# Designing a minibinder for NAD(P)H-hydrate epimerase

The target is NAD(P)H-hydrate epimerase from Alphaproteobacteria, possibly a single domain of it.

Target sequence: MSDEIDNTKDTKEQAVTSEQMEAMERVHIKAGGTFLELMDRAAEQATAFIKDKFKPCKTLVLCGPGDNGGSAYATARLLHDAGFEVTVAMDTTCEPQQSPEAQAERNAWHGKVYDFMDVDYAHYKLIVDGLFGTGLHQDLRGSYLKVVKLVNESPAKIVALDISSGVCSETGDVKIDAIQADYTVTFHRPKYGHYQKEGKKRSGRIVLRDVGIVMGDFEEPS

Starting binder, the first reference: MITLEIFRSHPLLMEDGSIVLIAVYRWRFPDGSTRDGAGTISPDDLARIYRKYDVVRRPPLRR

All structures here are models, and every verdict on binding is a prediction computed from them, not a measurement.

## Mutant 1: isoleucine in place of Thr40

Binder Thr40, on the third strand, forms backbone-to-backbone hydrogen bonds with target Gly216 and Phe218. How does isoleucine fare here?

Result: The mutant ranks worse, and the model cannot place it reliably. Isoleucine keeps threonine's branching but is larger and lacks the hydroxyl, which may disturb the close backbone pairing.

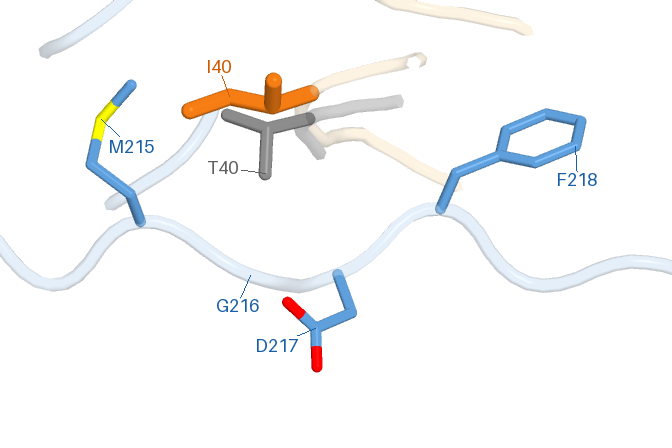
Isoleucine (orange) in place of binder Thr40 (gray), with target Met215, Gly216, Asp217 and Phe218 (blue). Throughout, dashed lines are the polar contacts of just the one model drawn; only those that persist from model to model count as bonds in the text.

## Mutant 2: tyrosine in place of Ala38

Binder Ala38, also on the third strand, rests against target Val27 and Lys30. What does tyrosine do here?

Result: It ranks worse, with no trustworthy binding arrangement. A ring probably needs more room than the target helix leaves.

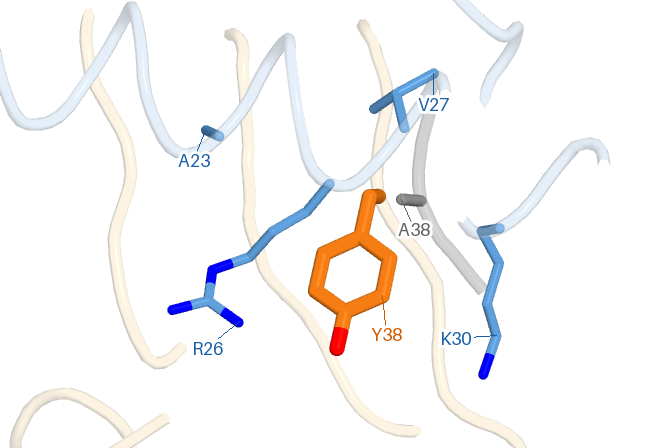
Tyrosine in place of binder Ala38, with target Ala23, Arg26, Val27 and Lys30.

## Mutant 3: tryptophan in place of Met14

Binder Met14, on the first strand, only grazes target Gln14 and Arg189. How does tryptophan compare?

Result: This replacement ranks worse and leaves the complex uncertain. A rigid double ring may fit less easily than flexible methionine, though such faint original contacts explain little.

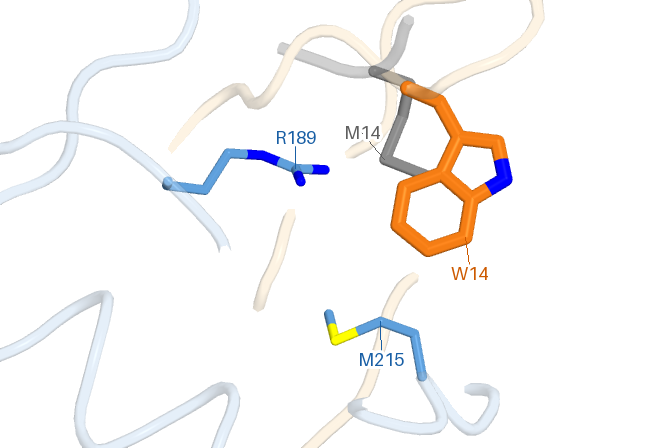
Tryptophan in place of binder Met14, with target Arg189 and Met215.

## Mutant 4: tryptophan in place of Ala38

The methyl group of binder Ala38 meets target Val27 and Lys30. What happens with tryptophan?

Result: The mutant ranks worse, and no dependable complex emerges. As with tyrosine, crowding is the likely cause.

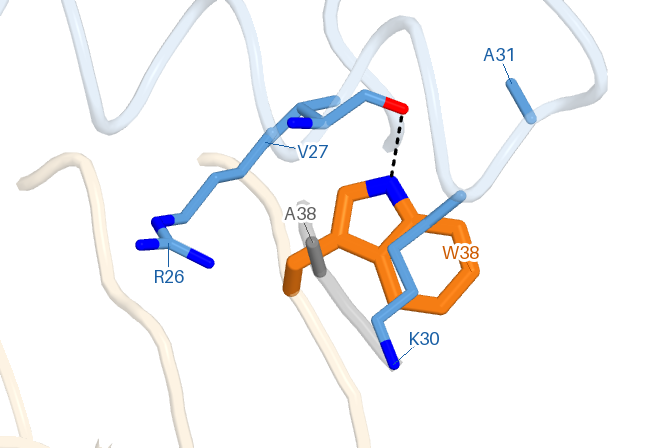
Tryptophan in place of binder Ala38, with target Arg26, Val27, Lys30 and Ala31.

## Mutant 5: alanine in place of Ile22 and Phe29, leucine in place of Thr40, aspartate in place of Tyr53

On the binder's second strand, Ile22 touches target Ala23, Met24 and Val27, and Phe29 touches target Pro221. Binder Thr40 pairs with the target backbone, while loop residue Tyr53 leans on and hydrogen-bonds to target Glu220. What is the combined effect?

Result: Together they rank worse, with the binder's position unresolved. The alanines remove nonpolar surface, leucine removes a hydroxyl, and aspartate could repel target Glu220, but no single replacement can be blamed.

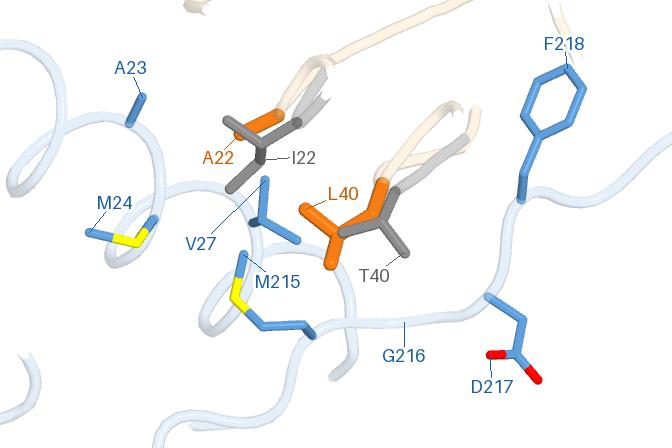
Leucine in place of binder Thr40 and alanine in place of binder Ile22, with target Ala23, Met24, Val27 and Met215 through Phe218.

## Mutant 6: arginine in place of Ala38

How does long, flexible arginine fare where binder Ala38 meets target Val27 and Lys30?

Result: Arginine ranks worse and gives no credible placement. Repulsion from target Lys30 may contribute, but size is the explanation it shares with the uncharged rings.

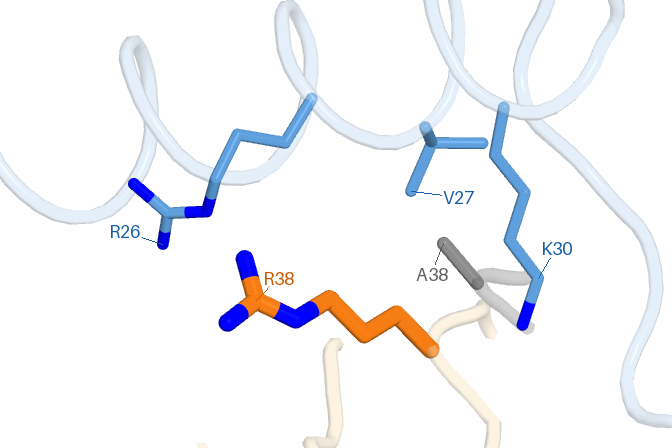
Arginine in place of binder Ala38, with target Arg26, Val27 and Lys30.

## Mutant 7: phenylalanine in place of His10

Binder His10, on the first strand, lies against target Gln20. What follows from a nonpolar ring?

Result: The mutant ranks better and becomes the reference. Phe10 keeps the contact with target Gln20 and reaches target Ala23, which binder Ile22 no longer touches. Binder Leu12 also meets target Arg189. Phenylalanine plausibly suits the alanine methyl and glutamine's carbon chain better than polar histidine does.

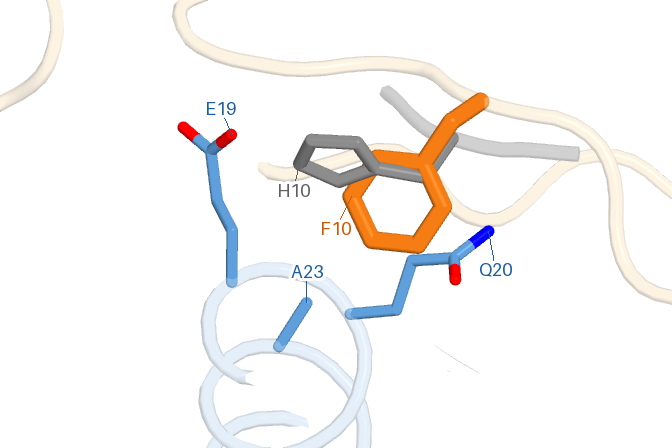
Phenylalanine in place of binder His10, with target Glu19, Gln20 and Ala23.

## Mutant 8: lysine in place of Ser42

Binder Ser42 sits in a loop with no lasting target contact. How does lysine compare?

Result: It ranks far better and is carried into the new reference. Lys42 has no consistent contact either. Binder Ile2 and Tyr53 gain contacts with target Pro221, while binder Ile49 and Lys52 lose theirs with target Glu220. Positive charge may complement the target's acidic tail from a distance, but the contacts do not explain so large a gain.

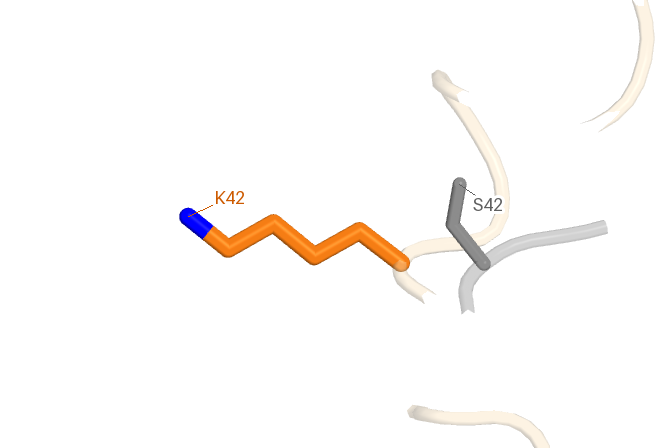
Lysine in place of binder Ser42, with no target residue close enough to draw.

## Mutant 9: asparagine in place of Arg8

On the first strand, binder Arg8 touches target Glu19, hydrogen-bonds to its backbone and forms a salt bridge with target Glu22, but lies near the like-charged target Arg26. What does neutral asparagine change?

Result: The mutant ranks about level with the reference, so Arg8 stays. Asn8 merely brushes target Glu19 and Ala23. Lost attraction and relieved repulsion may roughly cancel.

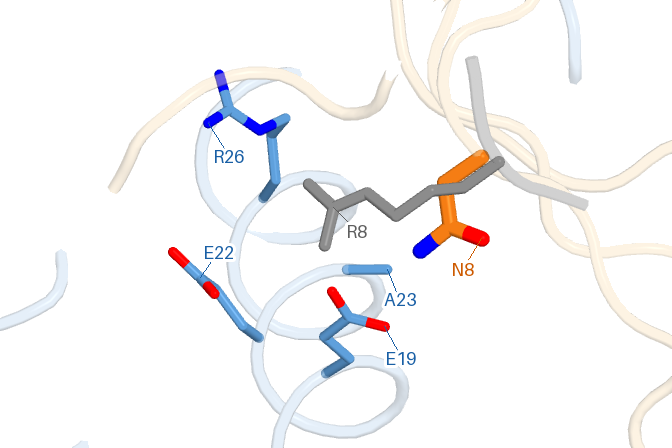
Asparagine in place of binder Arg8, with target Glu19, Glu22, Ala23 and Arg26.

## Mutant 10: leucine in place of Ala23

The binder's Ala23, on the second strand, has no regular contact with the target. How does leucine fare?

Result: It ranks far worse. Leu23 reaches target Phe218, and binder Phe10, Pro11 and Ile22 gain contacts along the target helix, but binder Ile22 and Thr40 both lose target Met215. With these neighbors, the added bulk may shift how the sheet sits, at a cost the new contacts cannot repay.

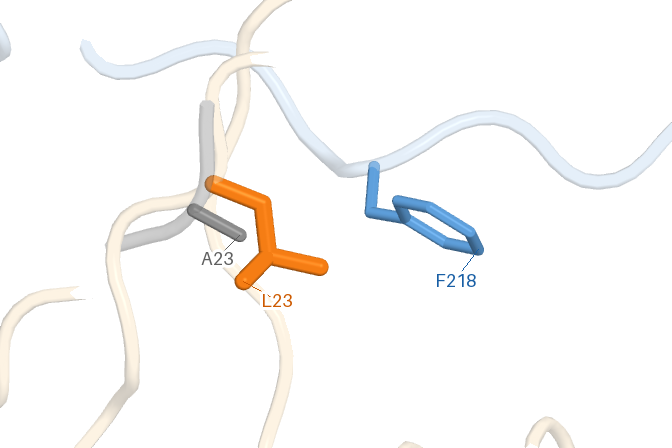
Leucine in place of binder Ala23, with target Phe218.

## Mutant 11: methionine in place of Tyr25

Binder Tyr25, on the second strand, presses against target Phe218 and hydrogen-bonds to the backbone of target Glu219. What happens with methionine?

Result: The mutant ranks far worse and cannot be positioned with confidence. Methionine is hydrophobic but has neither ring nor hydroxyl, suggesting that nonpolar character alone is insufficient.

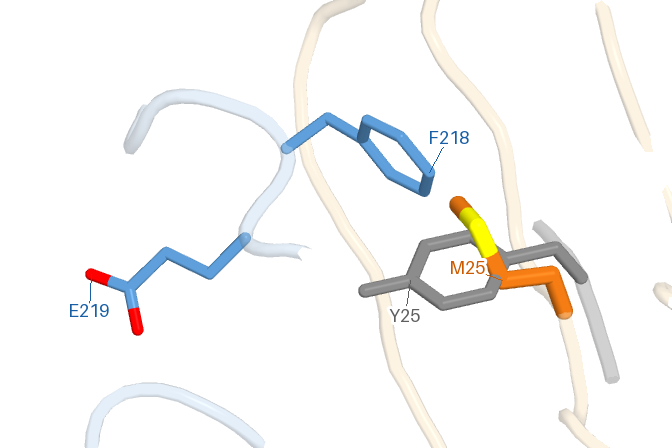
Methionine in place of binder Tyr25, with target Phe218 and Glu219.

## Mutant 12: arginine in place of Asp45

Asp45, in the binder's helix, makes no persistent target contact. What does reversing its charge do?

Result: The reversal ranks worse. Arg45 forms a salt bridge with target Glu220 and a hydrogen bond to the target Phe218 backbone. Binder Ile49 and Lys52 regain Glu220, but binder Arg48 loses its salt bridge and Tyr53 its packing there. The new arginine may simply compete for an already well-served partner.

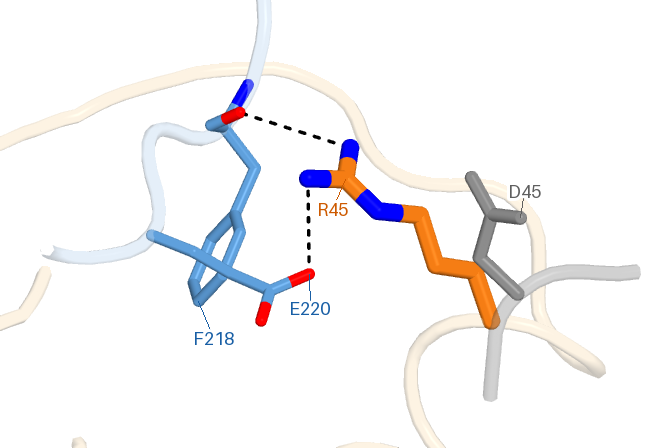
Arginine in place of binder Asp45, with target Phe218 and Glu220.

## Mutant 13: arginine in place of Tyr25

Binder Tyr25 contacts target Phe218 and the backbone of the acidic target Glu219. How does a positive side chain compare?

Result: Arginine ranks far worse, leaving the binding mode in doubt. It can donate hydrogen bonds, but like methionine it probably cannot reproduce tyrosine's aromatic fit.

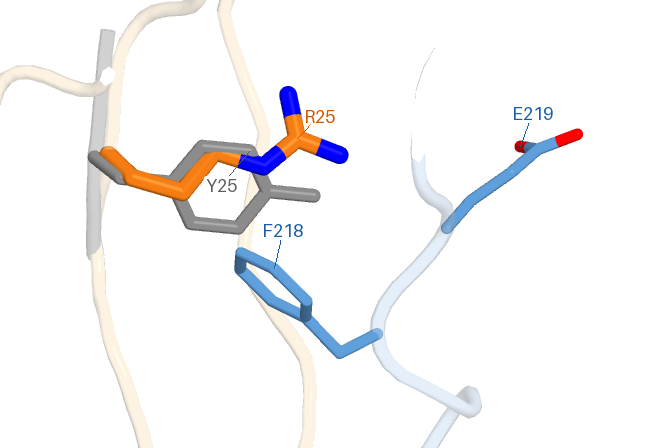
Arginine in place of binder Tyr25, with target Phe218 and Glu219.

## Mutant 14: asparagine in place of Arg8, methionine in place of Leu21, valine in place of Ile22, leucine in place of Ala23

Binder Arg8 engages target Glu19 and Glu22 near target Arg26. On the binder's second strand, Ile22 touches target Met24 and Met215, while Leu21 and Ala23 have no lasting target contact. How does this combination fare?

Result: It ranks better, and all four replacements enter the reference. Binder Leu23 meets target Phe218, Met21 has no regular contact, and Asn8 and Val22 only skim the target. Binder Ile49 and Lys52 recover their contacts with target Glu220.

Alone, Asn8 makes little difference and Leu23 ranks far worse, so context matters. Changing leucine's two neighbors may help the strand accommodate it, but no single replacement can take the credit.

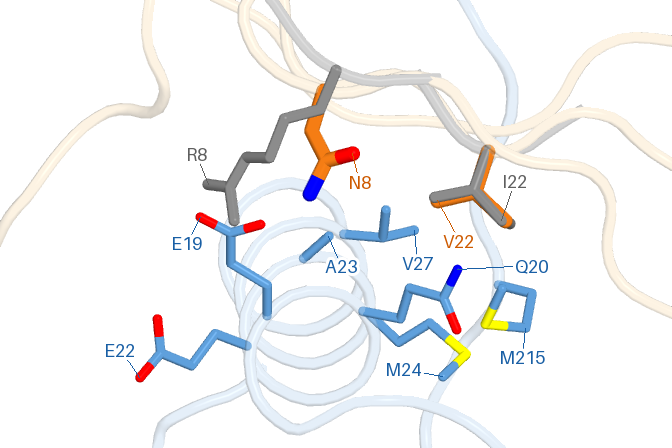
Valine in place of binder Ile22 and asparagine in place of binder Arg8, with target Glu19, Gln20, Glu22, Ala23, Met24, Val27 and Met215.

## Mutant 15: methionine in place of Ala38

Binder Ala38 now rests against target Arg26 and Val27. What does an unbranched, uncharged chain do here?

Result: This mutant ranks far worse. Met38 keeps both contacts and binder Val22 settles against target Met215, but binder Val24 loses target Ala23 and Arg26. The longer chain may wedge the sheet away from the helix, consistent with every enlargement tried here.

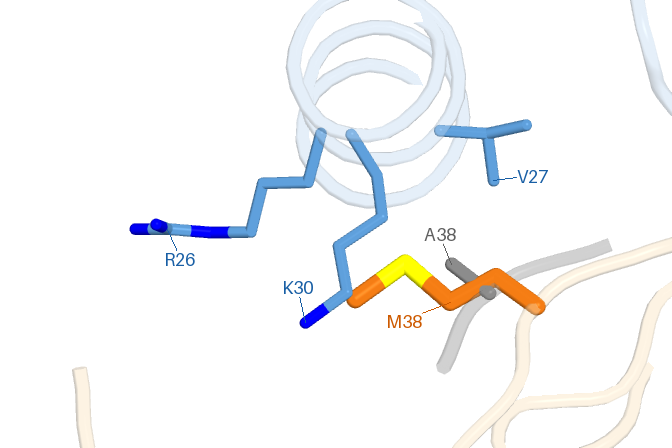
Methionine in place of binder Ala38, with target Arg26, Val27 and Lys30.

## The best design

Mutant 14 is the best overall, ranking far better than the start with a confidently predicted interface. It carries Asn8, Phe10, Met21, Val22, Leu23 and Lys42.

Final sequence: MITLEIFNSFPLLMEDGSIVMVLVYRWRFPDGSTRDGAGTIKPDDLARIYRKYDVVRRPPLRR

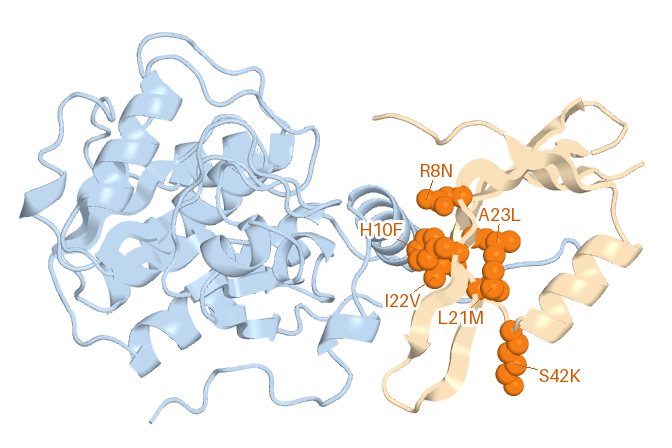
The whole final complex, with the target pale blue, the binder pale orange and side chains that differ from the start as orange spheres.

## What this target wants from a binder

At the target's tail, the predictions favor aromatic and nonpolar side chains around Phe218 and Pro221. Binder Tyr25 and Trp27 cover target Phe218 and hydrogen-bond to the target Glu219 backbone, supported by binder Ile2, Leu4, Leu23, Phe29, Ile41 and Ile49. Binder Thr40 pairs with the backbone of target Gly216 and Phe218, while binder Arg48, Lys52 and Tyr53 supply charged and polar partners for target Glu220.

Along the target helix, they favor a nonpolar ring at binder position 10, against target Gln20 and Ala23, and small alanine at binder position 38, against target Arg26 and Val27. Binder Leu12 covers target Met24 and Arg189. Lysine is favored at binder position 42, although it has no steady contact.

On the binder, the predictions argue against enlarging Ala38, giving up the ring of Tyr25, or placing isoleucine at 40, tryptophan at 14 or arginine at 45. They favor leucine at 23 only together with its accompanying replacements.